# Mutating a helical minibinder against an Aquificota pentapeptide repeat protein

The starting design is a 67-residue minibinder with three helices, set against the strands and loops of a pentapeptide repeat protein from Aquificota.

Target sequence: MDILRKEDVERMIKEGVSLKDIDLTFAELDGIDFSGVDLSGASLTGAEIRNANFEGANLEGAFIADADLSGCNFRNANLSRAVLQRVHLRNANFENANMFKVQLMVCDASGANFKGADMRQSRLEKTRFRRAIMDKAIITHSNLRATDFQEASFIGTNISFSDLRKAQLQRAWFENIKAEEVLLYGKAPWIEGSKAKLDLDQIKAPNWDD

Starting binder sequence: NTELEIVKASKEFLRSEEFIDFSSKFVKEQREKGDYSAAFAMIRITKILHNVLDRLEDELEEEEEDD

Predicted starting complex, target first:
């Protein structure tokens, strides 16, 4: 199987060729315009797709491992049930994306924007969300164990019924958060239904083997 | 329900550090040898397993709800 070239993929898009289940493993596709494209079931493993446009794309059930998607635009994309493992997503935009049941594990999403994203029933463990915007995201019934949310924003965010044990929340901003039945070690760093700044450096999480 | 328990355990294995490290190492080794066929095959099989187990879990949980 040959590695698909960017020009060939762009030609497929222009000609209306289906990209469902396409194998883009190891492809170099920086800057490609996938807006509105149906990439459901695609494999993007090992691919370099920096600063690409996935706005409104369908990535349902896609498998993405060991890839670089930094700076990509996933605004309004469908990433439901997608599996992302060891993916670089720095400064990516997931605003209003459908990420229902997404697995986003051991990723670097520092500086990424998840405003309004649907992340219910997700598995996000061990992912870096440092300085990420989680505002108005719905992250209920989700596994957030050992995440790095340092300096992240949680304005109007719903994290109810989620597991935050071992998460790093230092200097995170919490405002109007909904946080019913959240699992964490020690005292919750937020005040439900209120506007409060909390300095979380004084809240120690136990060291746990994972 | 034993079938549901096996499905959940299987999904947990696919998410484990042990499996992720094994599969990533396998893919890298085959790519370095120039055996892209083997690398592609591992990735495809892993993707299929994730998708099938996810769908099967949904079906089995739905059956439990429909009693």

Helix 3 runs along the target. The binder's Y36 and F40 meet the target's N-terminal region, I43, T46, K47 and H50 gather around target F63, and D54 and D58 pair with basic residues. From helix 2, V27 and R31 rest on target F26, while I20, D21 and S24 meet target Q85, R86 and D66, respectively. Helix 1 reaches target R123 through E12 and R15.

All structures and binding outcomes here are predictions from modeled complexes, not measurements.

## 1. D21W and F40Y

Mutating D to W at position 21 and F to Y at position 40 is predicted to impair binding. D21 forms a salt bridge with target R86, and F40 lies against target M1, D23 and T25. The variant has no reliable placement. Losing the charge pair or crowding a hydroxyl into the contact could each be responsible.

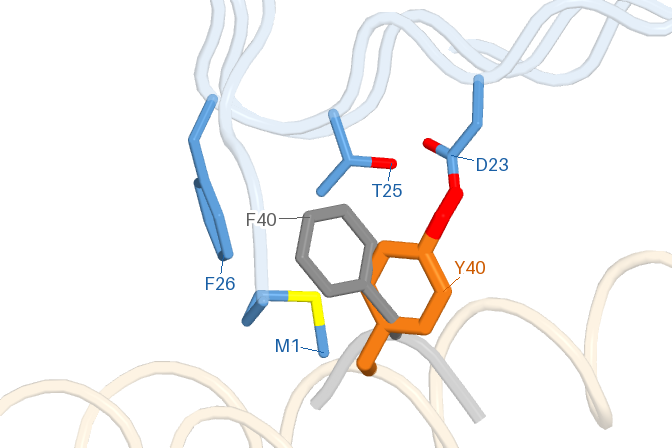
F40Y beside target M1, D23, T25 and F26, with the old side chain gray, the new one orange and target residues blue. Dashes in these pictures mark polar contacts in a single prediction; only those that persist from model to model count as bonds in the text.

## 2. K47M

With K changed to M at position 47, the design scores below the start. The lysine lies on target F63 and hydrogen-bonds to the backbone of target G41. Methionine offers a similar flexible chain without the amino group, so the missing hydrogen bond may explain why the complex becomes uncertain.

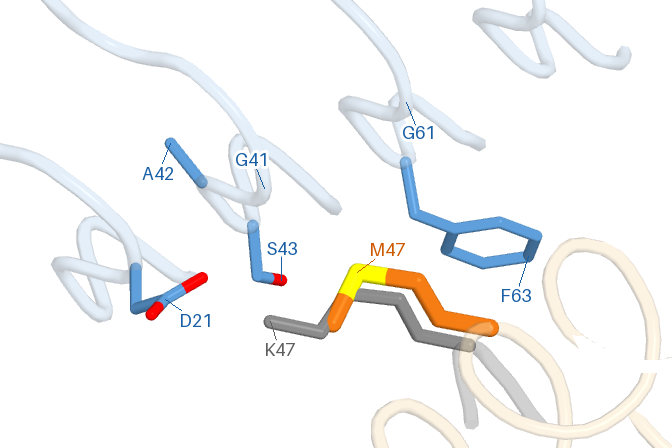
K47M near target G41, A42 and F63.

## 3. I20V and R31G

For I to V at position 20 with R to G at position 31, the predicted effect is negative. The original side chains contact target Q85 and F26, respectively, and no dependable binding mode emerges without them. Both mutations remove packing surface, and glycine may also loosen helix 2.

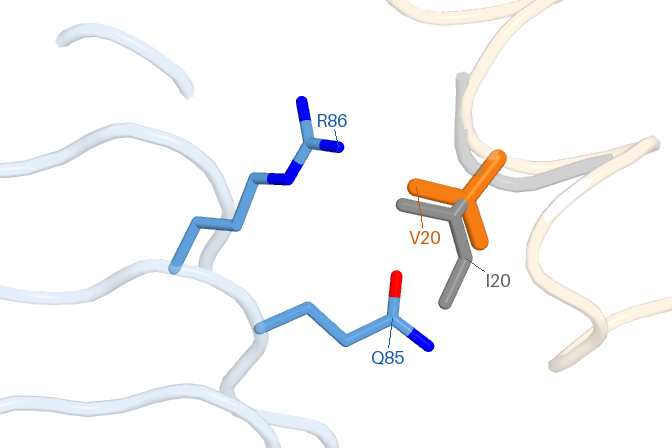
I20V near target Q85 and R86, overlaid on the earlier design's pose.

## 4. A39N and K47F

Changing A to N at position 39 and K to F at position 47 is expected to give a weaker binder. Its position on the target is unresolved. Asparagine brings a larger, polar group to where alanine meets target F26. Phenylalanine, like methionine, cannot reproduce the lysine's hydrogen bond to target G41.

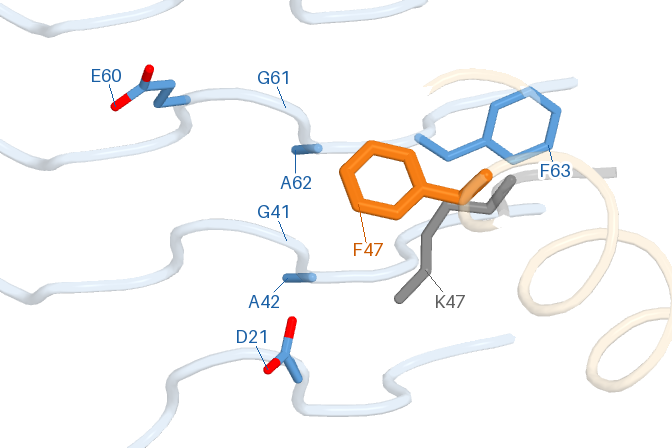
K47F superimposed on the earlier design's pose, near target G41, G61 and F63.

## 5. E12L and H50Y

The design with E to L at position 12 and H to Y at position 50 scores below the start. Leucine cannot keep the salt bridge to target R123, and tyrosine may be too long for the histidine's place against target F63 and V83. The model is too uncertain to supply new contacts.

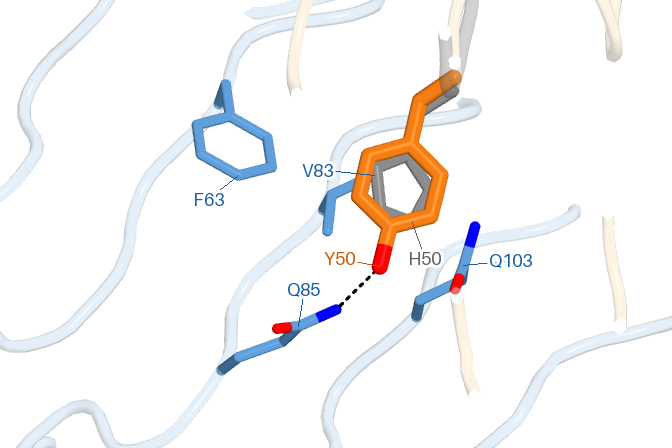
H50Y among target F63, V83, Q85 and Q103.

## 6. R15L and S24R

Together, R to L at position 15 and S to R at position 24 are predicted to impair binding. R15 contacts target Q103, M105 and R123, and S24 hydrogen-bonds to target D66. The variant does not dock convincingly. One possibility is that a long arginine cannot fit in the serine's place.

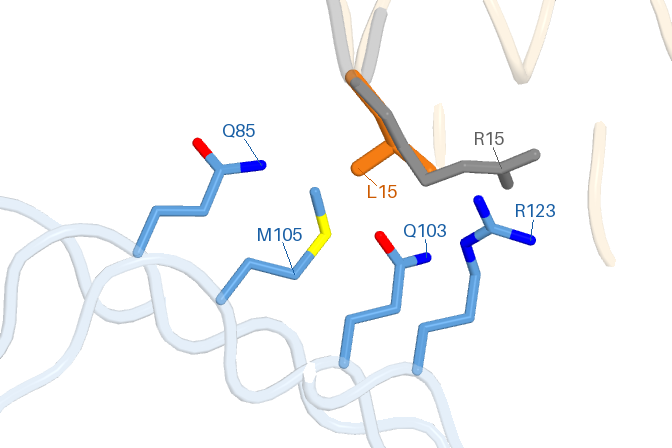
R15L near target Q103, M105 and R123, shown on the earlier design's pose.

## 7. R15A and E17G

Mutating R to A at position 15 and E to G at position 17 leaves predicted binding about the same. Alanine loses the contact with target Q103 but still touches M105 and R123, without placing a positive charge beside that arginine. Glycine gives up a marginal contact with target K126. Gains and losses may cancel, and the start is retained.

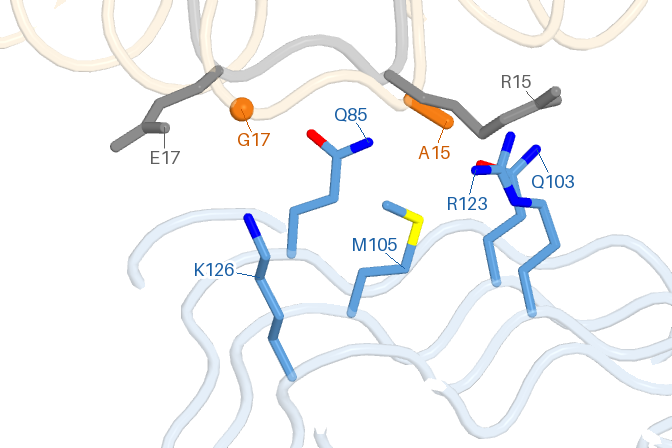
R15A and E17G with target Q103, M105, R123 and K126.

## 8. L14M and F40I

The predicted effect of L to M at position 14 with F to I at position 40 is negative. L14 only grazes target Q85, whereas F40 spreads across target M1, D23 and T25. The variant's placement is doubtful, perhaps because a branched side chain covers that patch less well than a flat ring.

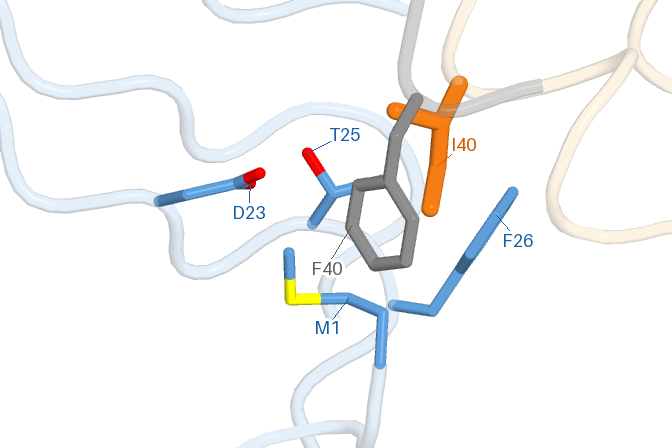
F40I next to target M1, D23, T25 and F26.

## 9. R55Q

A single mutation, R to Q at position 55, is expected to make a weaker binder. R55 has no persistent contact with the target, yet the variant lacks a well-defined bound position. The contacts do not explain this result.

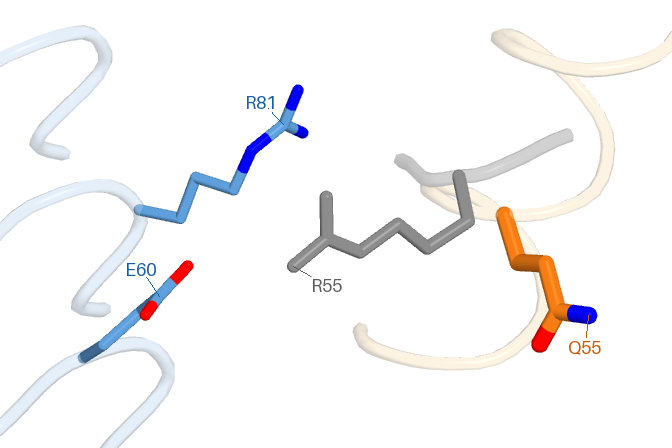
R55Q with target E60 and R81.

## 10. R55Y and D58E

Combining R to Y at position 55 with D to E at position 58 scores below the start. D58 forms salt bridges with target R81 and K101, and glutamate keeps the charge but extends it farther. No trustworthy complex shows whether those pairs survive, and replacing R55 is already unfavorable in design 9.

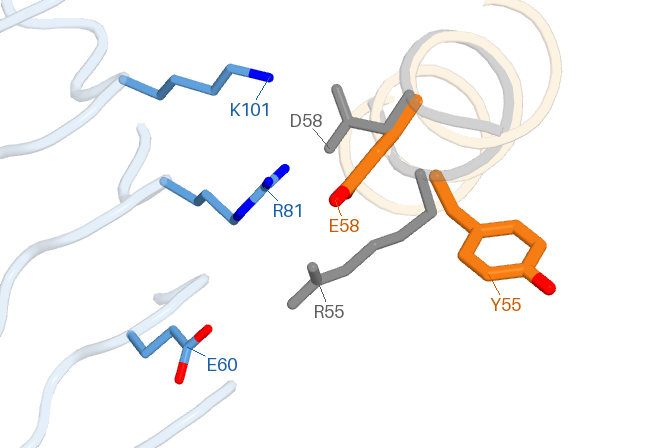
D58E and R55Y laid over the earlier design's pose, with target E60, R81 and K101.

## 11. L14S and E17D

Changing L to S at position 14 and E to D at position 17 is predicted to impair binding. The original residues only brush target Q85 and K126, so contacts say little about why the docking becomes unreliable. Both replacements favor helices less, which could unsettle the binder itself.

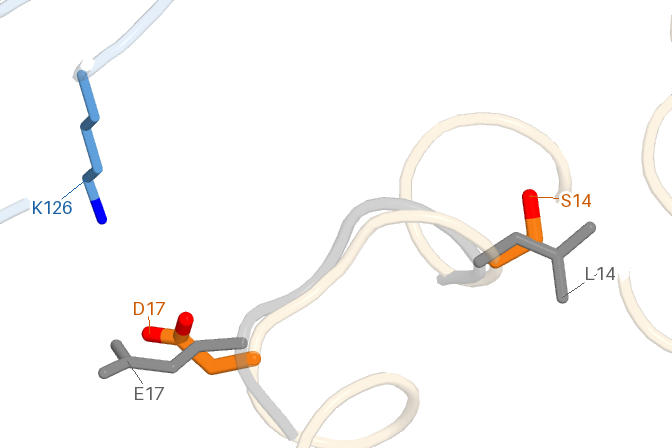
E17D and L14S with target K126, overlaid on the earlier design's pose.

## 12. R31K

The mutation R to K at position 31 is predicted to improve binding. Lysine rests on target F26 as arginine does, preserving both the charge and a long aliphatic stem. Its slimmer tip may suit the ring better, although the contacts show no clear difference. This becomes the best design so far.

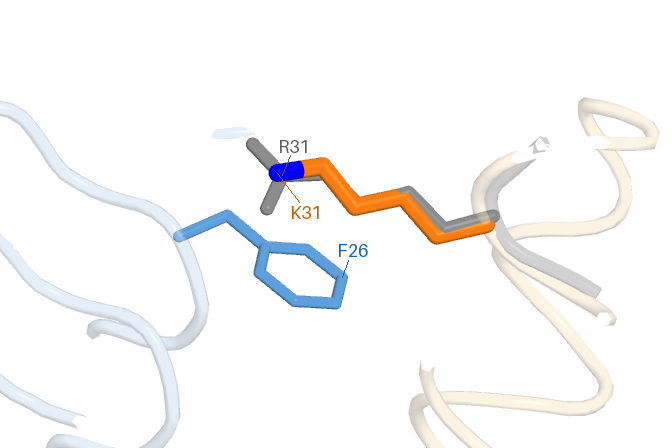
R31K against target F26.

## 13. R15A and K25D

With R to A at position 15 and K to D at position 25, the design scores above the best design so far. A15 keeps only the contact with target M105, and the like-charge clash with target R123 disappears. Neither residue at position 25 steadily touches the target. Relief of repulsion is plausible, but design 7 also carries A15 without a gain, so the credit is uncertain. Both mutations are kept.

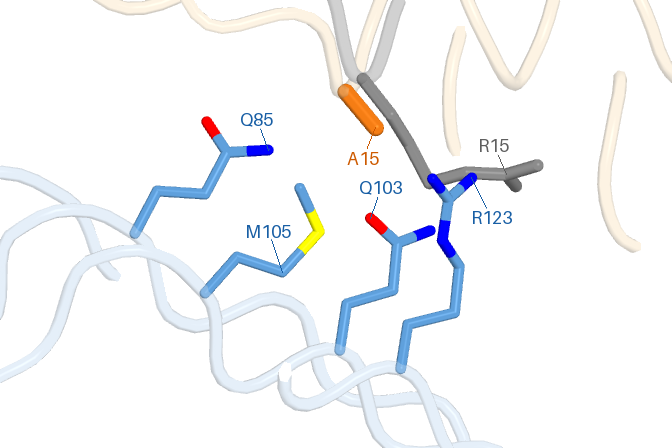
R15A near target Q103, M105 and R123.

## 14. A39S and D58M

Mutating A to S at position 39 and D to M at position 58 is expected to give a much weaker binder. Serine still contacts target F26. Methionine, however, hardly reaches target R81 and cannot form the aspartate's salt bridges to R81 and K101. The binder's D54 also loses its bridge to R81. Losing this charged cluster is the likelier cause.

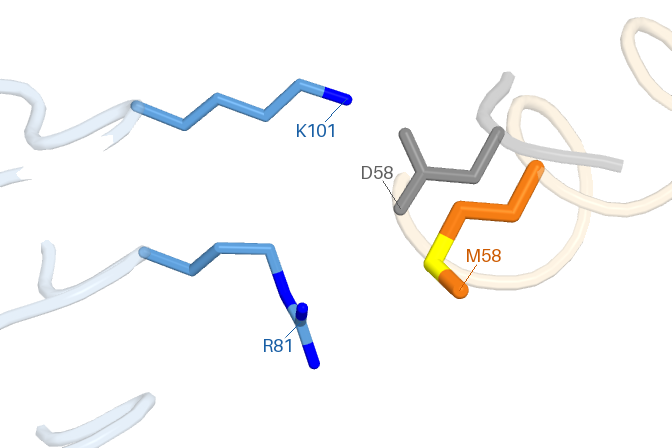
D58M beside target R81 and K101.

## 15. S24G and T46V

For S to G at position 24 with T to V at position 46, the predicted effect is positive. Glycine gives up the hydrogen bond to target D66 and only skims D66 and R86. Valine stays on target F63, replacing a hydroxyl with a methyl suited to an aromatic neighbor.

Elsewhere, the binder's I20 gains contact with target M105, and D25 forms a salt bridge with target R86. Glycine may let helix 2 settle closer, though neither mutation is tested alone. Both carry forward.

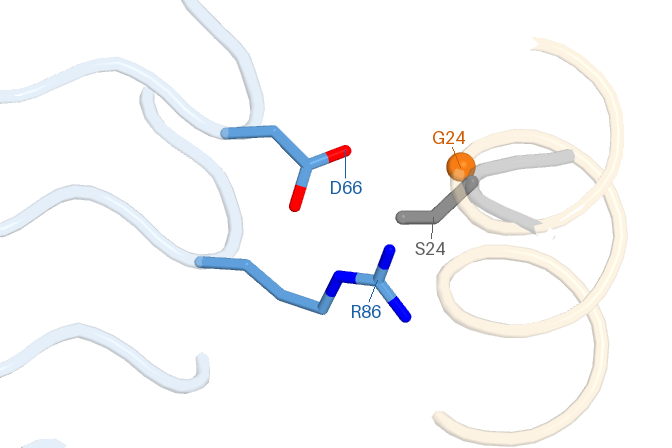
S24G near target D66 and R86.

## 16. I43D and K47E

Changing I to D at position 43 and K to E at position 47 scores far below the best design so far. I43 contacts target T25, T45 and F63, while K47 hydrogen-bonds to target G41. No credible complex is obtained. Carboxylates are probably costly to bury around F63, and glutamate cannot donate the lysine's hydrogen bond.

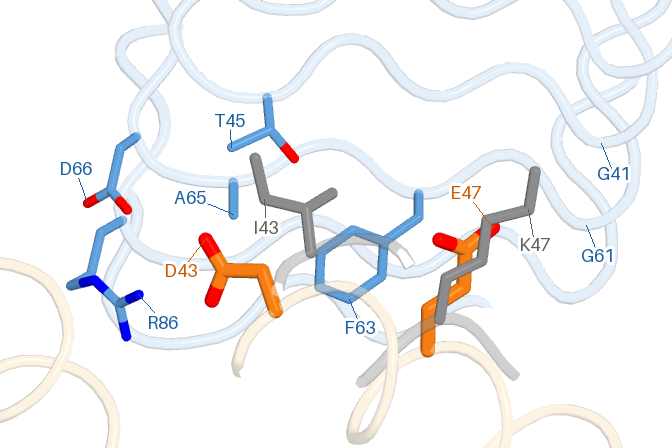
I43D and K47E among target G41, T45, F63 and D66.

## 17. G24A and I43Y

The pairing of G to A at position 24 with I to Y at position 43 is predicted to impair binding severely. Alanine remains in faint contact with target D66 and R86. Tyrosine keeps target T45 and F63, loses T25, reaches A65 and hydrogen-bonds to D66. Despite these new contacts, the binder's D25 loses its salt bridge to target R86. Added bulk at either position may push helix 2 away.

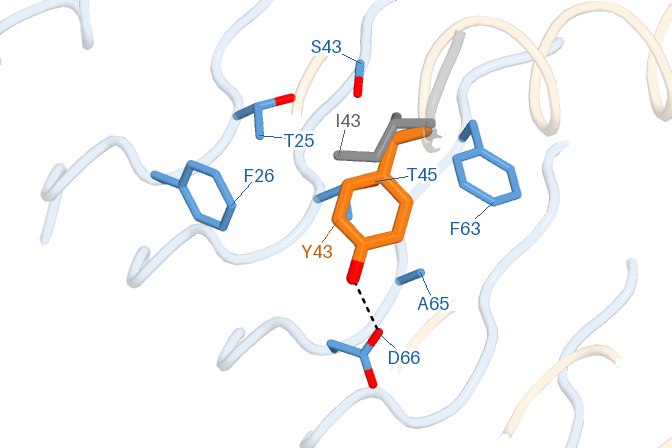
I43Y with target T45, F63, A65 and D66.

## 18. D21H and I43S

With D to H at position 21 and I to S at position 43, the design is expected to be a stronger binder. Histidine replaces the salt bridge to target R86 with a hydrogen bond. Serine gives up target T25 and F63 but touches and hydrogen-bonds to T45, and the binder's F40 gains contact with target I3. A small, neutral polar group may fit beside the threonine better than a charged or bulky one, though the two mutations are not separated. Both are kept.

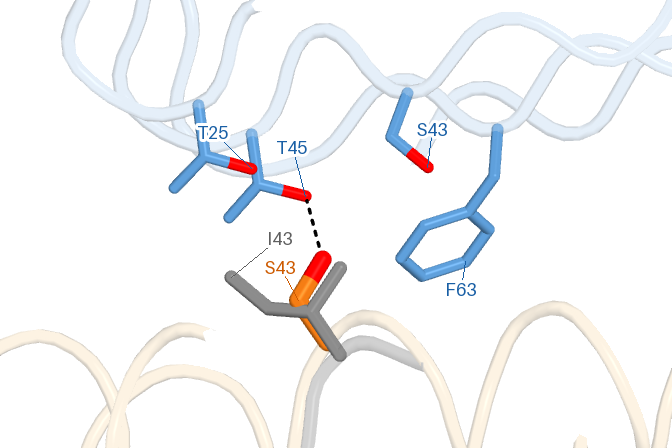
I43S near target T25, T45 and F63.

## What the target wants from a binder

Design 18 is the best overall. It carries R15A, D21H, S24G, K25D, R31K, I43S and T46V, scores far above the start and has a confidently predicted interface.

Final binder sequence: NTELEIVKASKEFLASEEFIHFSGDFVKEQKEKGDYSAAFAMSRIVKILHNVLDRLEDELEEEEEDD

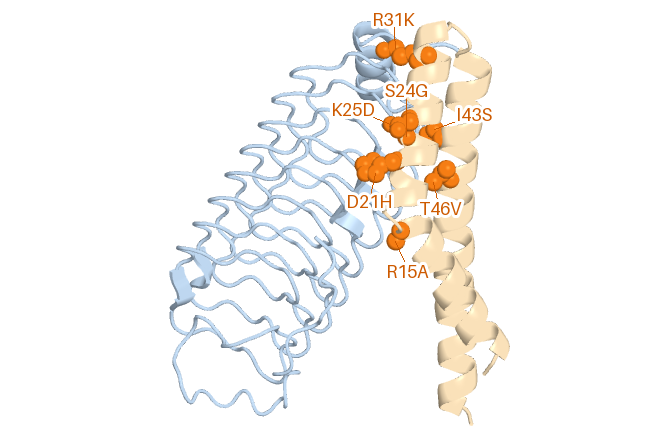
The final complex, with the target pale blue, the binder pale orange and side chains that differ from the start as orange spheres.

The predictions favor close packing on two exposed target rings. Target F26 is covered by the binder's V27, K31, A39 and F40, with F40 and Y36 extending onto the target's N-terminus. Target F63 is met by V46, K47 and H50. Lysine at position 47 appears especially suitable because it also bonds to the backbone of target G41.

The target's basic residues favor acidic partners: D54 and D58 for target R81 and K101, D25 for R86, E12 for R123 and E17 for K126. The binder's H21 adds a hydrogen bond to R86, and I20 packs beside it on target Q85 and M105. The best combination has small residues at positions 15, 24 and 43, with the serine at 43 bonding to target T45.

The predictions argue against replacing K47 or R55. With less certainty, since these mutations come in pairs, they also disfavor losing the charge at position 58, altering F40, enlarging position 24, and placing an acid or a large ring at position 43.